# Replacements in a nanobody against a bacterial thioredoxin-dependent peroxiredoxin

Target, thioredoxin-dependent peroxiredoxin: MLQIGDQAPDFTLRTTTGATFRLAEQRGQRAIVLYFYPKDDTPGCTAEACSFRDQYEDFQDLGAEVIGVSSDSEASHQKFTQKHRLPFPLLADEGGKVRKLYEVPRSLLGILPGRVTFVIDKQGVIQYIFNSMQRATDHVSKAKEVLAGLAR

Starting nanobody, numbered sequentially along the chain: QVQLQESGGGLVQPGGSLRLSCAASGFDSRYPFMSWVRQAPGEGREWVSSINVGGGFLYYADSVKGRFTIARDNVKNTLYLLMDSLKSDDTAVYYCARTYNPYLPAEDDYWGQGTQVTVSS

This is the structural model for those sequences.
């Protein structure tokens, strides 16, 4: 299981409009808040995304990019982004390969994909892992707290 | 209210370079990015590149990575697109936009009038 202090596994996924995102290319450039969420356009996932949106300037001021990951298609991500005017990219992990690579546990007795946020520093090292299905917006506040500690 | 005006387009040979400029005014915190979007004749709009208005976060379409550079002068409130190694399929009208998303320009974003870039031998 991935732990704090581990190098975040590299991956390549497509963004909302099909542009390529590769995690290793961010190394040396910025910190990453990588959050895995179950499914577009559901109440918890909407609350989480909108909370990241509403605090997005704070994350940029702390030198961090926010990246959402779900197994929804690029088309679904595009609709979700437009509906809620999300300012950050959503990555299409169709088939769940990156979710498996990050060992994101399933929830509800294996019925739903889990909700986990990784804070990855500028060197690509995992600095925080928060796993909570029920506390969707806590993912945002805890990630921001960790980043503030690193930016000192 | 945001206003955007592009300039710097023109005719250039393949392999050549151009610098586009976008003079910007106004402020709207709901739109944290500035973007370049292009439209070739008879085609839909294609996102090219974005930068956040605070600076430091740069985004490029795969088709232009390594050839184009986006930059912003915060003092002059001017957005640039430095285009190198131009190819004929870069021929398009290039629009400056103030956008809420760095990858997905929207109809209700702020848009400039466009500047023509033609790459022809």

All structures and binding effects described here were computed, not measured.

## Y100W

With Y100W in CDR3, the nanobody was expected to be a much weaker binder than the starting sequence. The tyrosine had rested against target R85 and L86, and tryptophan kept these partners while also reaching T81. However, binder Y103 lost target A19 and binder L104 lost target Q82, suggesting that the larger ring disturbed the rest of the loop.

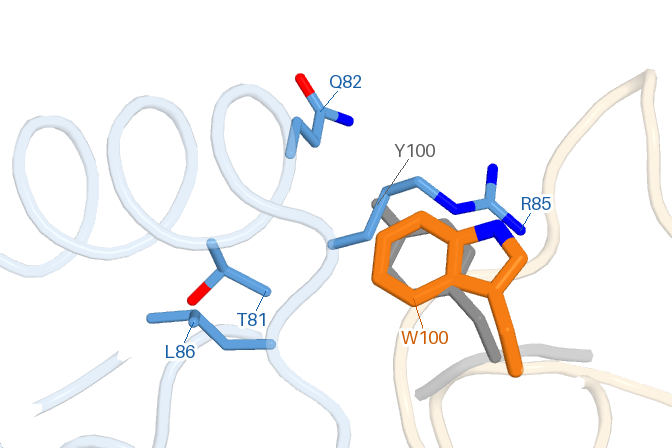
Y100W near target T81, Q82, R85 and L86, with the old side chain in gray, the new one in orange and target residues in blue. Here and below, any dashes link polar atoms that lie close in one sampled model; only those that persist from model to model count as bonds in the text.

## Y100D

Y100D, also made on the starting sequence, was expected to give a much weaker binder. Although aspartate could in principle pair with target R85, the variant had no reliably predicted binding geometry. Together, the two replacements suggested that this site suited the size and flat surface of tyrosine, which was retained.

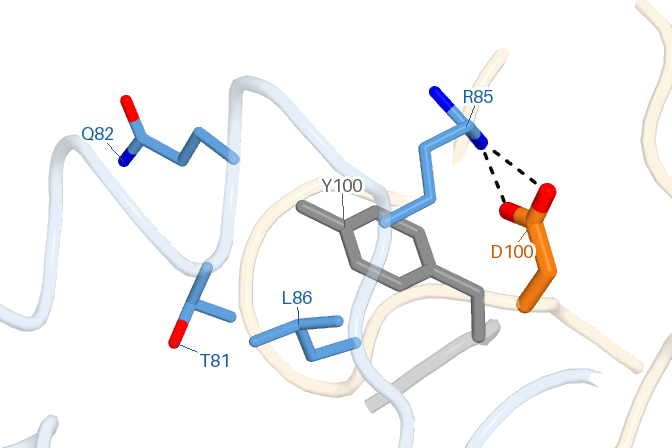
Y100D beside target T81, Q82, R85 and L86.

## P32Y/N52T

The P32Y/N52T variant, altered in CDR1 and CDR2, was expected to be a much weaker binder and was discarded. Binder P32 had only grazed target P87, whereas binder N52 had hydrogen-bonded to target Q60. The new complex was too uncertain to interpret. Losing proline's backbone constraint, adding a bulky ring or removing the amide could each have contributed.

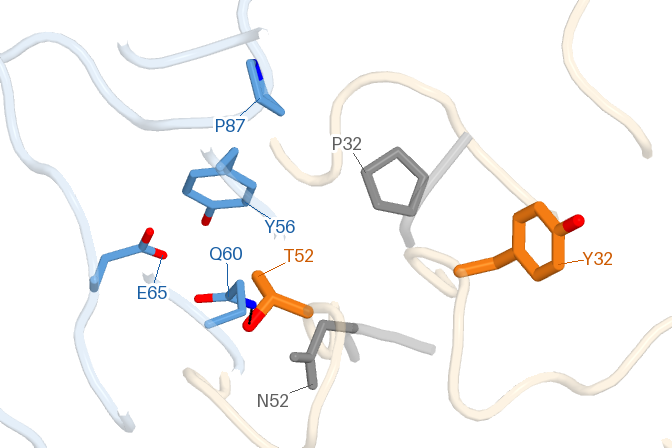
P32Y/N52T with target Y56, Q60, E65 and P87.

## L58T

The CDR2 replacement L58T was expected to make a stronger binder, and this variant became the parent sequence. Leucine and the smaller, more polar threonine both made only marginal contact with target R30. Binder framework residue D62 gained contact with target A19, but the local contacts did not explain the improvement.

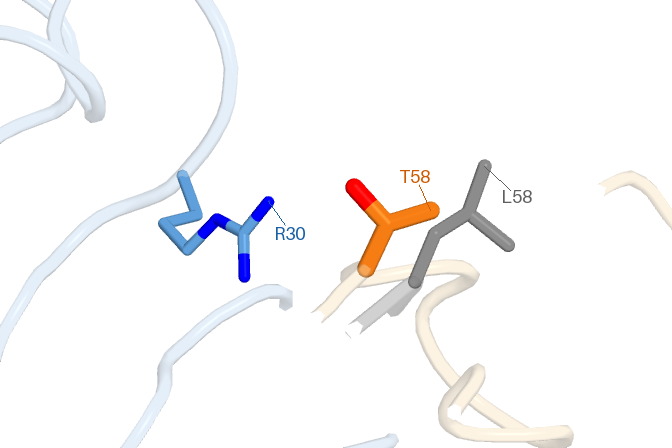
L58T near target R30.

## Y100W on the L58T background

Repeated on the new parent sequence, Y100W was again expected to yield a much weaker binder and was not kept. Tryptophan once more added target T81 to R85 and L86, while binder Y103 lost target T15 and A19, and binder P32 lost target Y56. Extra contact at one position thus appeared to come at the expense of the fit elsewhere.

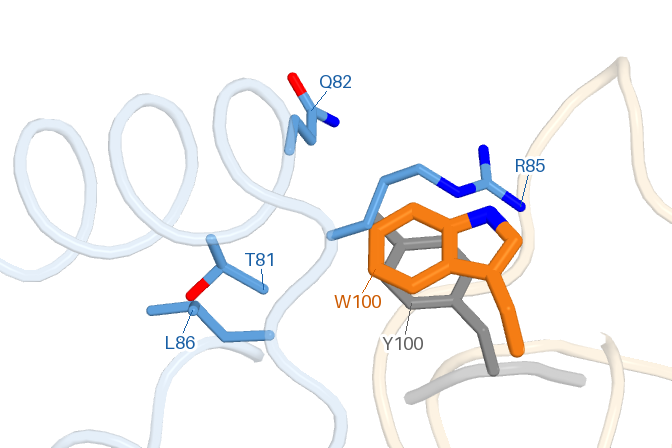
Y100W on the L58T background, with target T81, Q82, R85 and L86.

## G54R

A stronger binder was expected from G54R in CDR2, and the replacement was carried forward. Glycine, lacking a side chain, had scarcely reached target Q60. Arginine lay against target E57, Q60 and D61 and formed salt bridges with E57 and D61. Its length and positive charge probably allowed it to engage an acidic patch that glycine had left unused.

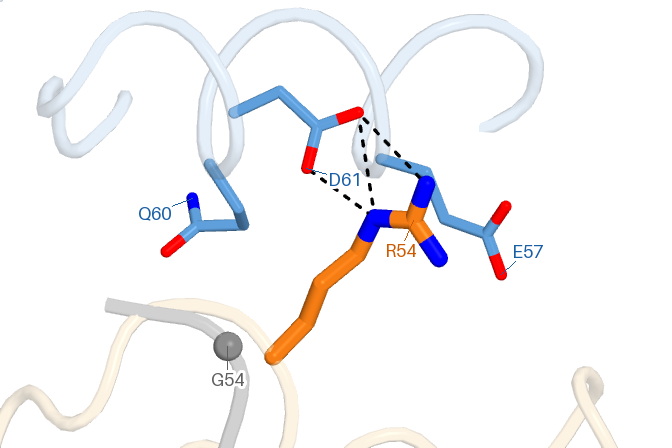
G54R with target E57, Q60 and D61.

## F33H/F57W

The F33H/F57W variant was expected to be a stronger binder and became the parent sequence, retaining L58T/G54R. In CDR1, F33 had leaned on target Y56 and P87; histidine stayed against Y56 and hydrogen-bonded to the P87 backbone, which a phenyl ring cannot do. In CDR2, tryptophan covered the same target residues as phenylalanine (R30, Q60, G63, A64 and E65) with a broader ring.

Elsewhere, binder N52 gained a hydrogen bond to target Y56 and binder P102 met target P89, while binder R54 lost its packing against target D61 but kept the salt bridge. Neither replacement was made alone, so the gain could not be assigned to either.

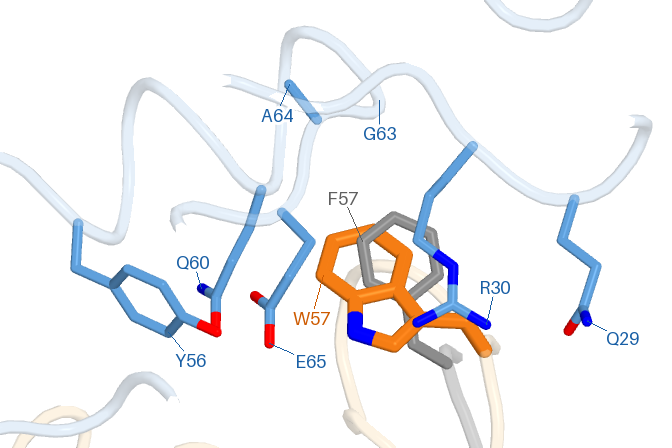
F57W among target R30, Q60, G63, A64 and E65.

## D108W

D108W in CDR3 was expected to produce a weaker binder, leaving the parent sequence unchanged. Aspartate had formed a salt bridge with target R85, whereas tryptophan found no stable partner. Binder E107 paired with R85 instead, but binder Y31 lost its hydrogen bond to that arginine and binder H33 lost target Y56. The substitute bridge apparently did not make up for the original arrangement.

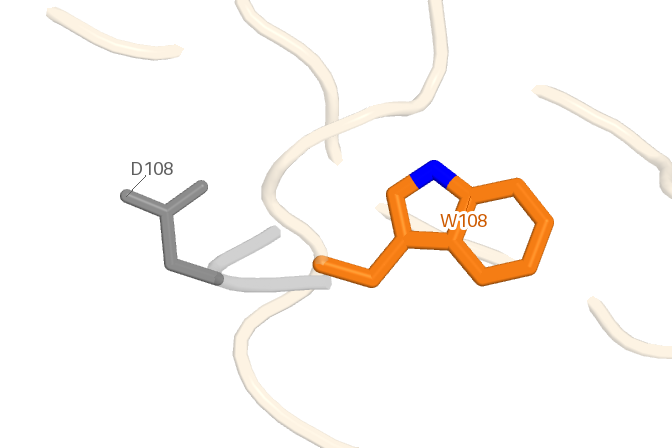
D108W, with the old binder laid onto the new pose and no target residue close enough to be drawn.

## S29G/N101M

Combining S29G in CDR1 with N101M in CDR3 was expected to give a weaker binder, and neither was retained. Position 29 remained at the fringe of target E57. Methionine preserved asparagine's contact with target T81 but not its hydrogen bond to the L86 backbone. Binder H33, Y100 and P102 also lost target Y56, L86 and P89, respectively, although the backbone of binder Y103 gained a hydrogen bond to target T17. A loosened CDR3 was plausible, but an effect of the flexible glycine could not be excluded.

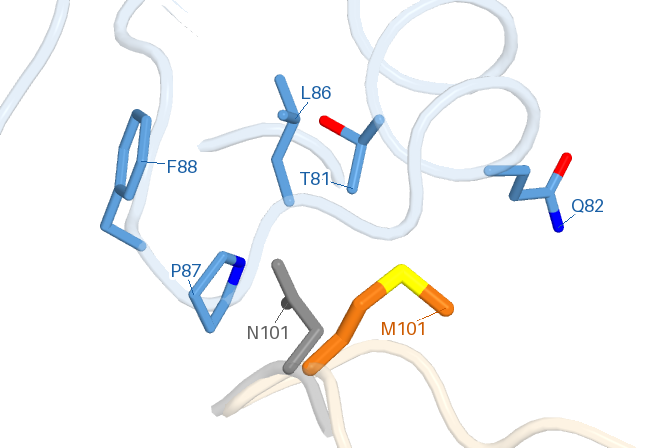
N101M with target T81, Q82, L86, P87 and F88.

## N52S/Y103R

The N52S/Y103R variant was expected to be a weaker binder and was set aside. In CDR2, the shorter serine lost asparagine's hydrogen bonds to target Y56 and Q60. In CDR3, tyrosine had covered target T15, T17, A19 and P89, whereas arginine only skimmed T17, E65 and P89. Among wider shifts, binder R54 gained a salt bridge to target D58, but binder H33 lost its backbone hydrogen bond to target P87 and binder R30 approached the like-charged target R85. Either replacement could have been responsible.

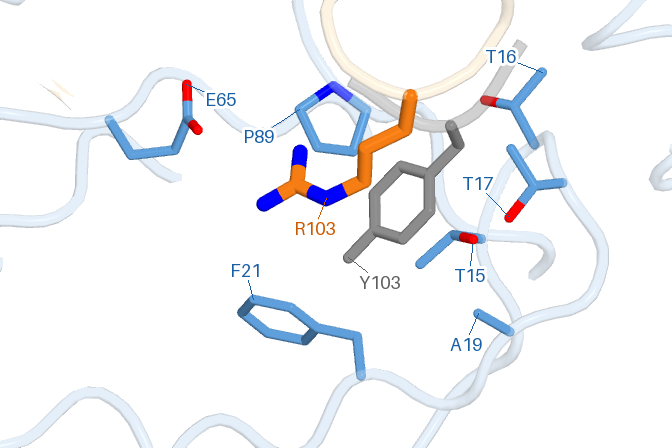
Y103R with target T15, T17, A19, E65 and P89.

## Y31F/R54K

Y31F/R54K was expected to bind about as well as the parent sequence, which was kept. Lysine reproduced arginine's contacts, including the salt bridges to target E57 and D61, consistent with charge mattering most at position 54. In CDR1, phenylalanine lacked the hydroxyl of Y31 and lost the hydrogen bond to target R85. That bond seemed dispensable, unless the two replacements offset each other.

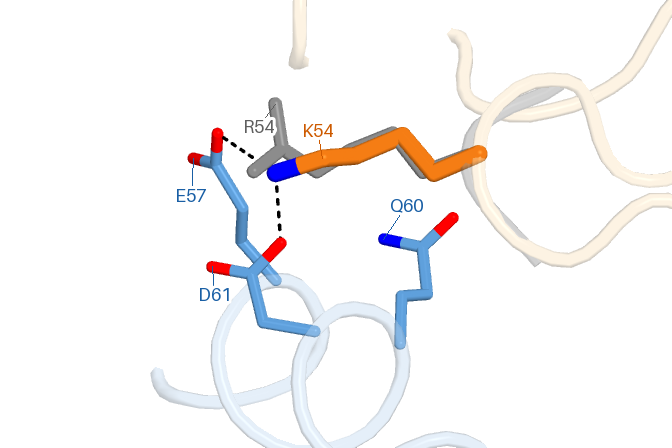
R54K beside target E57, Q60 and D61.

## Y103L

No appreciable change in binding was expected from Y103L, and it was not adopted. Leucine held on to target T15 and P89 but gave up T17 and A19. Binder Y59 gained packing against target E65, while binder N52 lost its hydrogen bond to target Y56. An aromatic ring therefore appeared unnecessary at this CDR3 position.

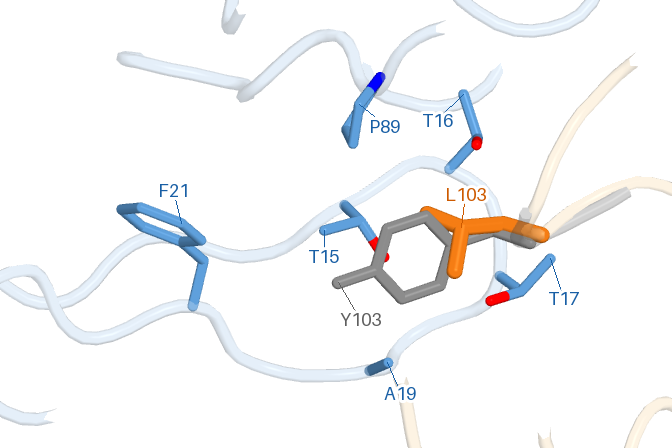
Y103L with target T15, T17, A19 and P89.

## W57R/N101L

With W57R/N101L, the nanobody was expected to be a much weaker binder, and the parent sequence stood. The variant could not be placed on the target with confidence. Arginine removed the ring that had spanned target R30, Q60 and G63 to E65, and may have been repelled by target R30. Leucine could not supply asparagine's hydrogen bond to the target L86 backbone. These possible costs could not be separated.

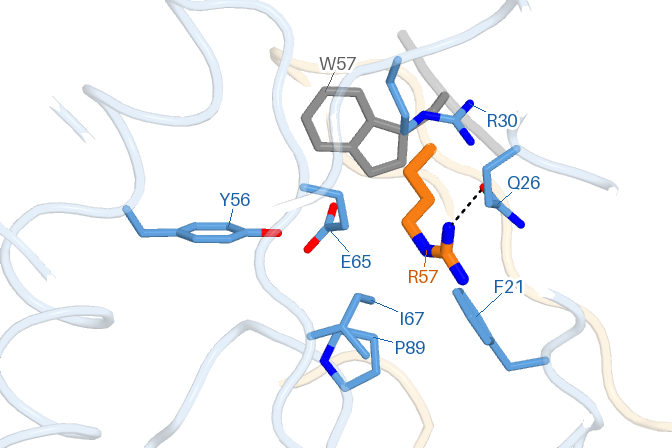
W57R near target F21, R30, Y56 and E65.

## Y103N

The Y103N variant was expected to be a comparable binder to the parent sequence and did not replace it. Asparagine exchanged tyrosine's packing on target T15, T17, A19 and P89 for a hydrogen bond to T15. This threonine-rich surface, offering both hydroxyl and methyl groups, seemed to accept polar and nonpolar partners alike.

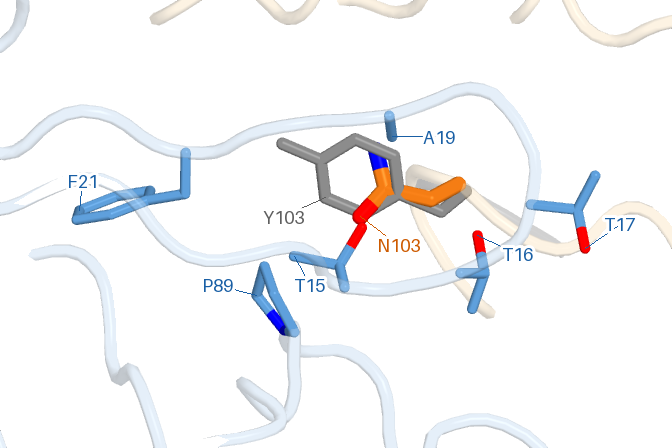
Y103N alongside target T15, T17, A19 and P89.

## Y59H/N101S

Y59H/N101S was expected to leave binding essentially unchanged and was not carried forward. In CDR2, histidine kept tyrosine's hydrogen bond to target E65, packed against that residue and added a hydrogen bond to target R30. In CDR3, serine lost asparagine's hold on target T81 and the L86 backbone, and binder N52 no longer bonded to target Y56. The replacements may each have been neutral, or a gain may have balanced a loss.

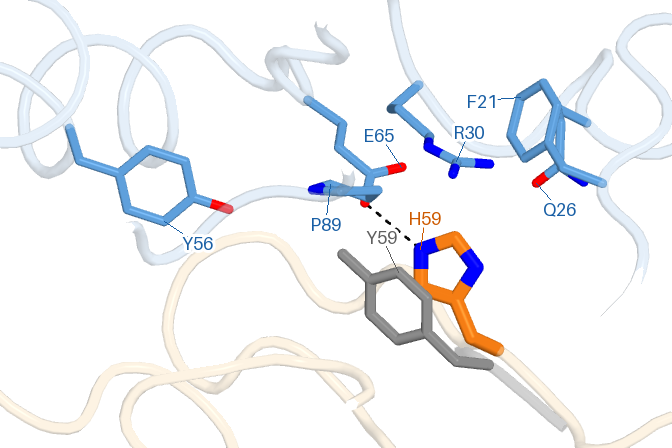
Y59H with target R30, Y56, E65 and P89.

## The resulting design

The best design overall carried F33H/G54R/F57W/L58T. It was expected to be a much stronger binder than the starting nanobody, and its interface was predicted with confidence.

Final sequence: QVQLQESGGGLVQPGGSLRLSCAASGFDSRYPHMSWVRQAPGEGREWVSSINVRGGWTYYADSVKGRFTIARDNVKNTLYLLMDSLKSDDTAVYYCARTYNPYLPAEDDYWGQGTQVTVSS

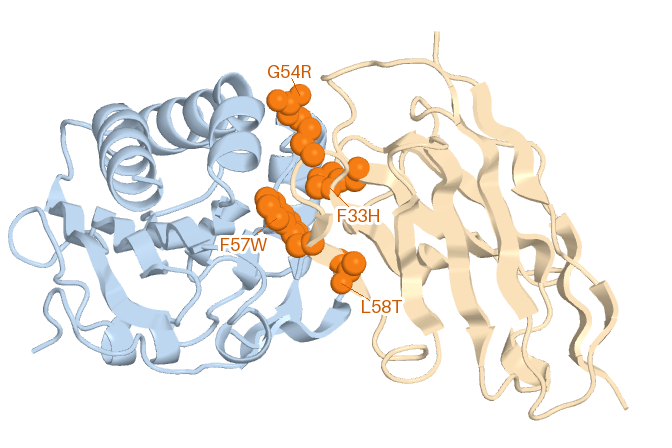
The whole final complex, with the target in pale blue, the binder in pale orange and side chains that differ from the start as orange spheres.

The predictions favored a long, positively charged side chain at binder position 54, facing target E57 and D61; arginine helped, and lysine appeared to serve as well. They also favored threonine at 58, for unclear reasons, and the combination of a hydrogen-bonding histidine at 33 with a broad tryptophan at 57. Around target R85, they preferred tyrosine at binder position 100 and aspartate at 108. Binder N52 and N101 supplied hydrogen bonds, although neither was varied alone, and position 103 accepted tyrosine, leucine or asparagine.

The predictions disfavored tryptophan or aspartate at 100 and tryptophan at 108, as well as the pairs P32Y/N52T, S29G/N101M, N52S/Y103R and W57R/N101L, each of which removed a hydrogen-bonding asparagine alongside another change.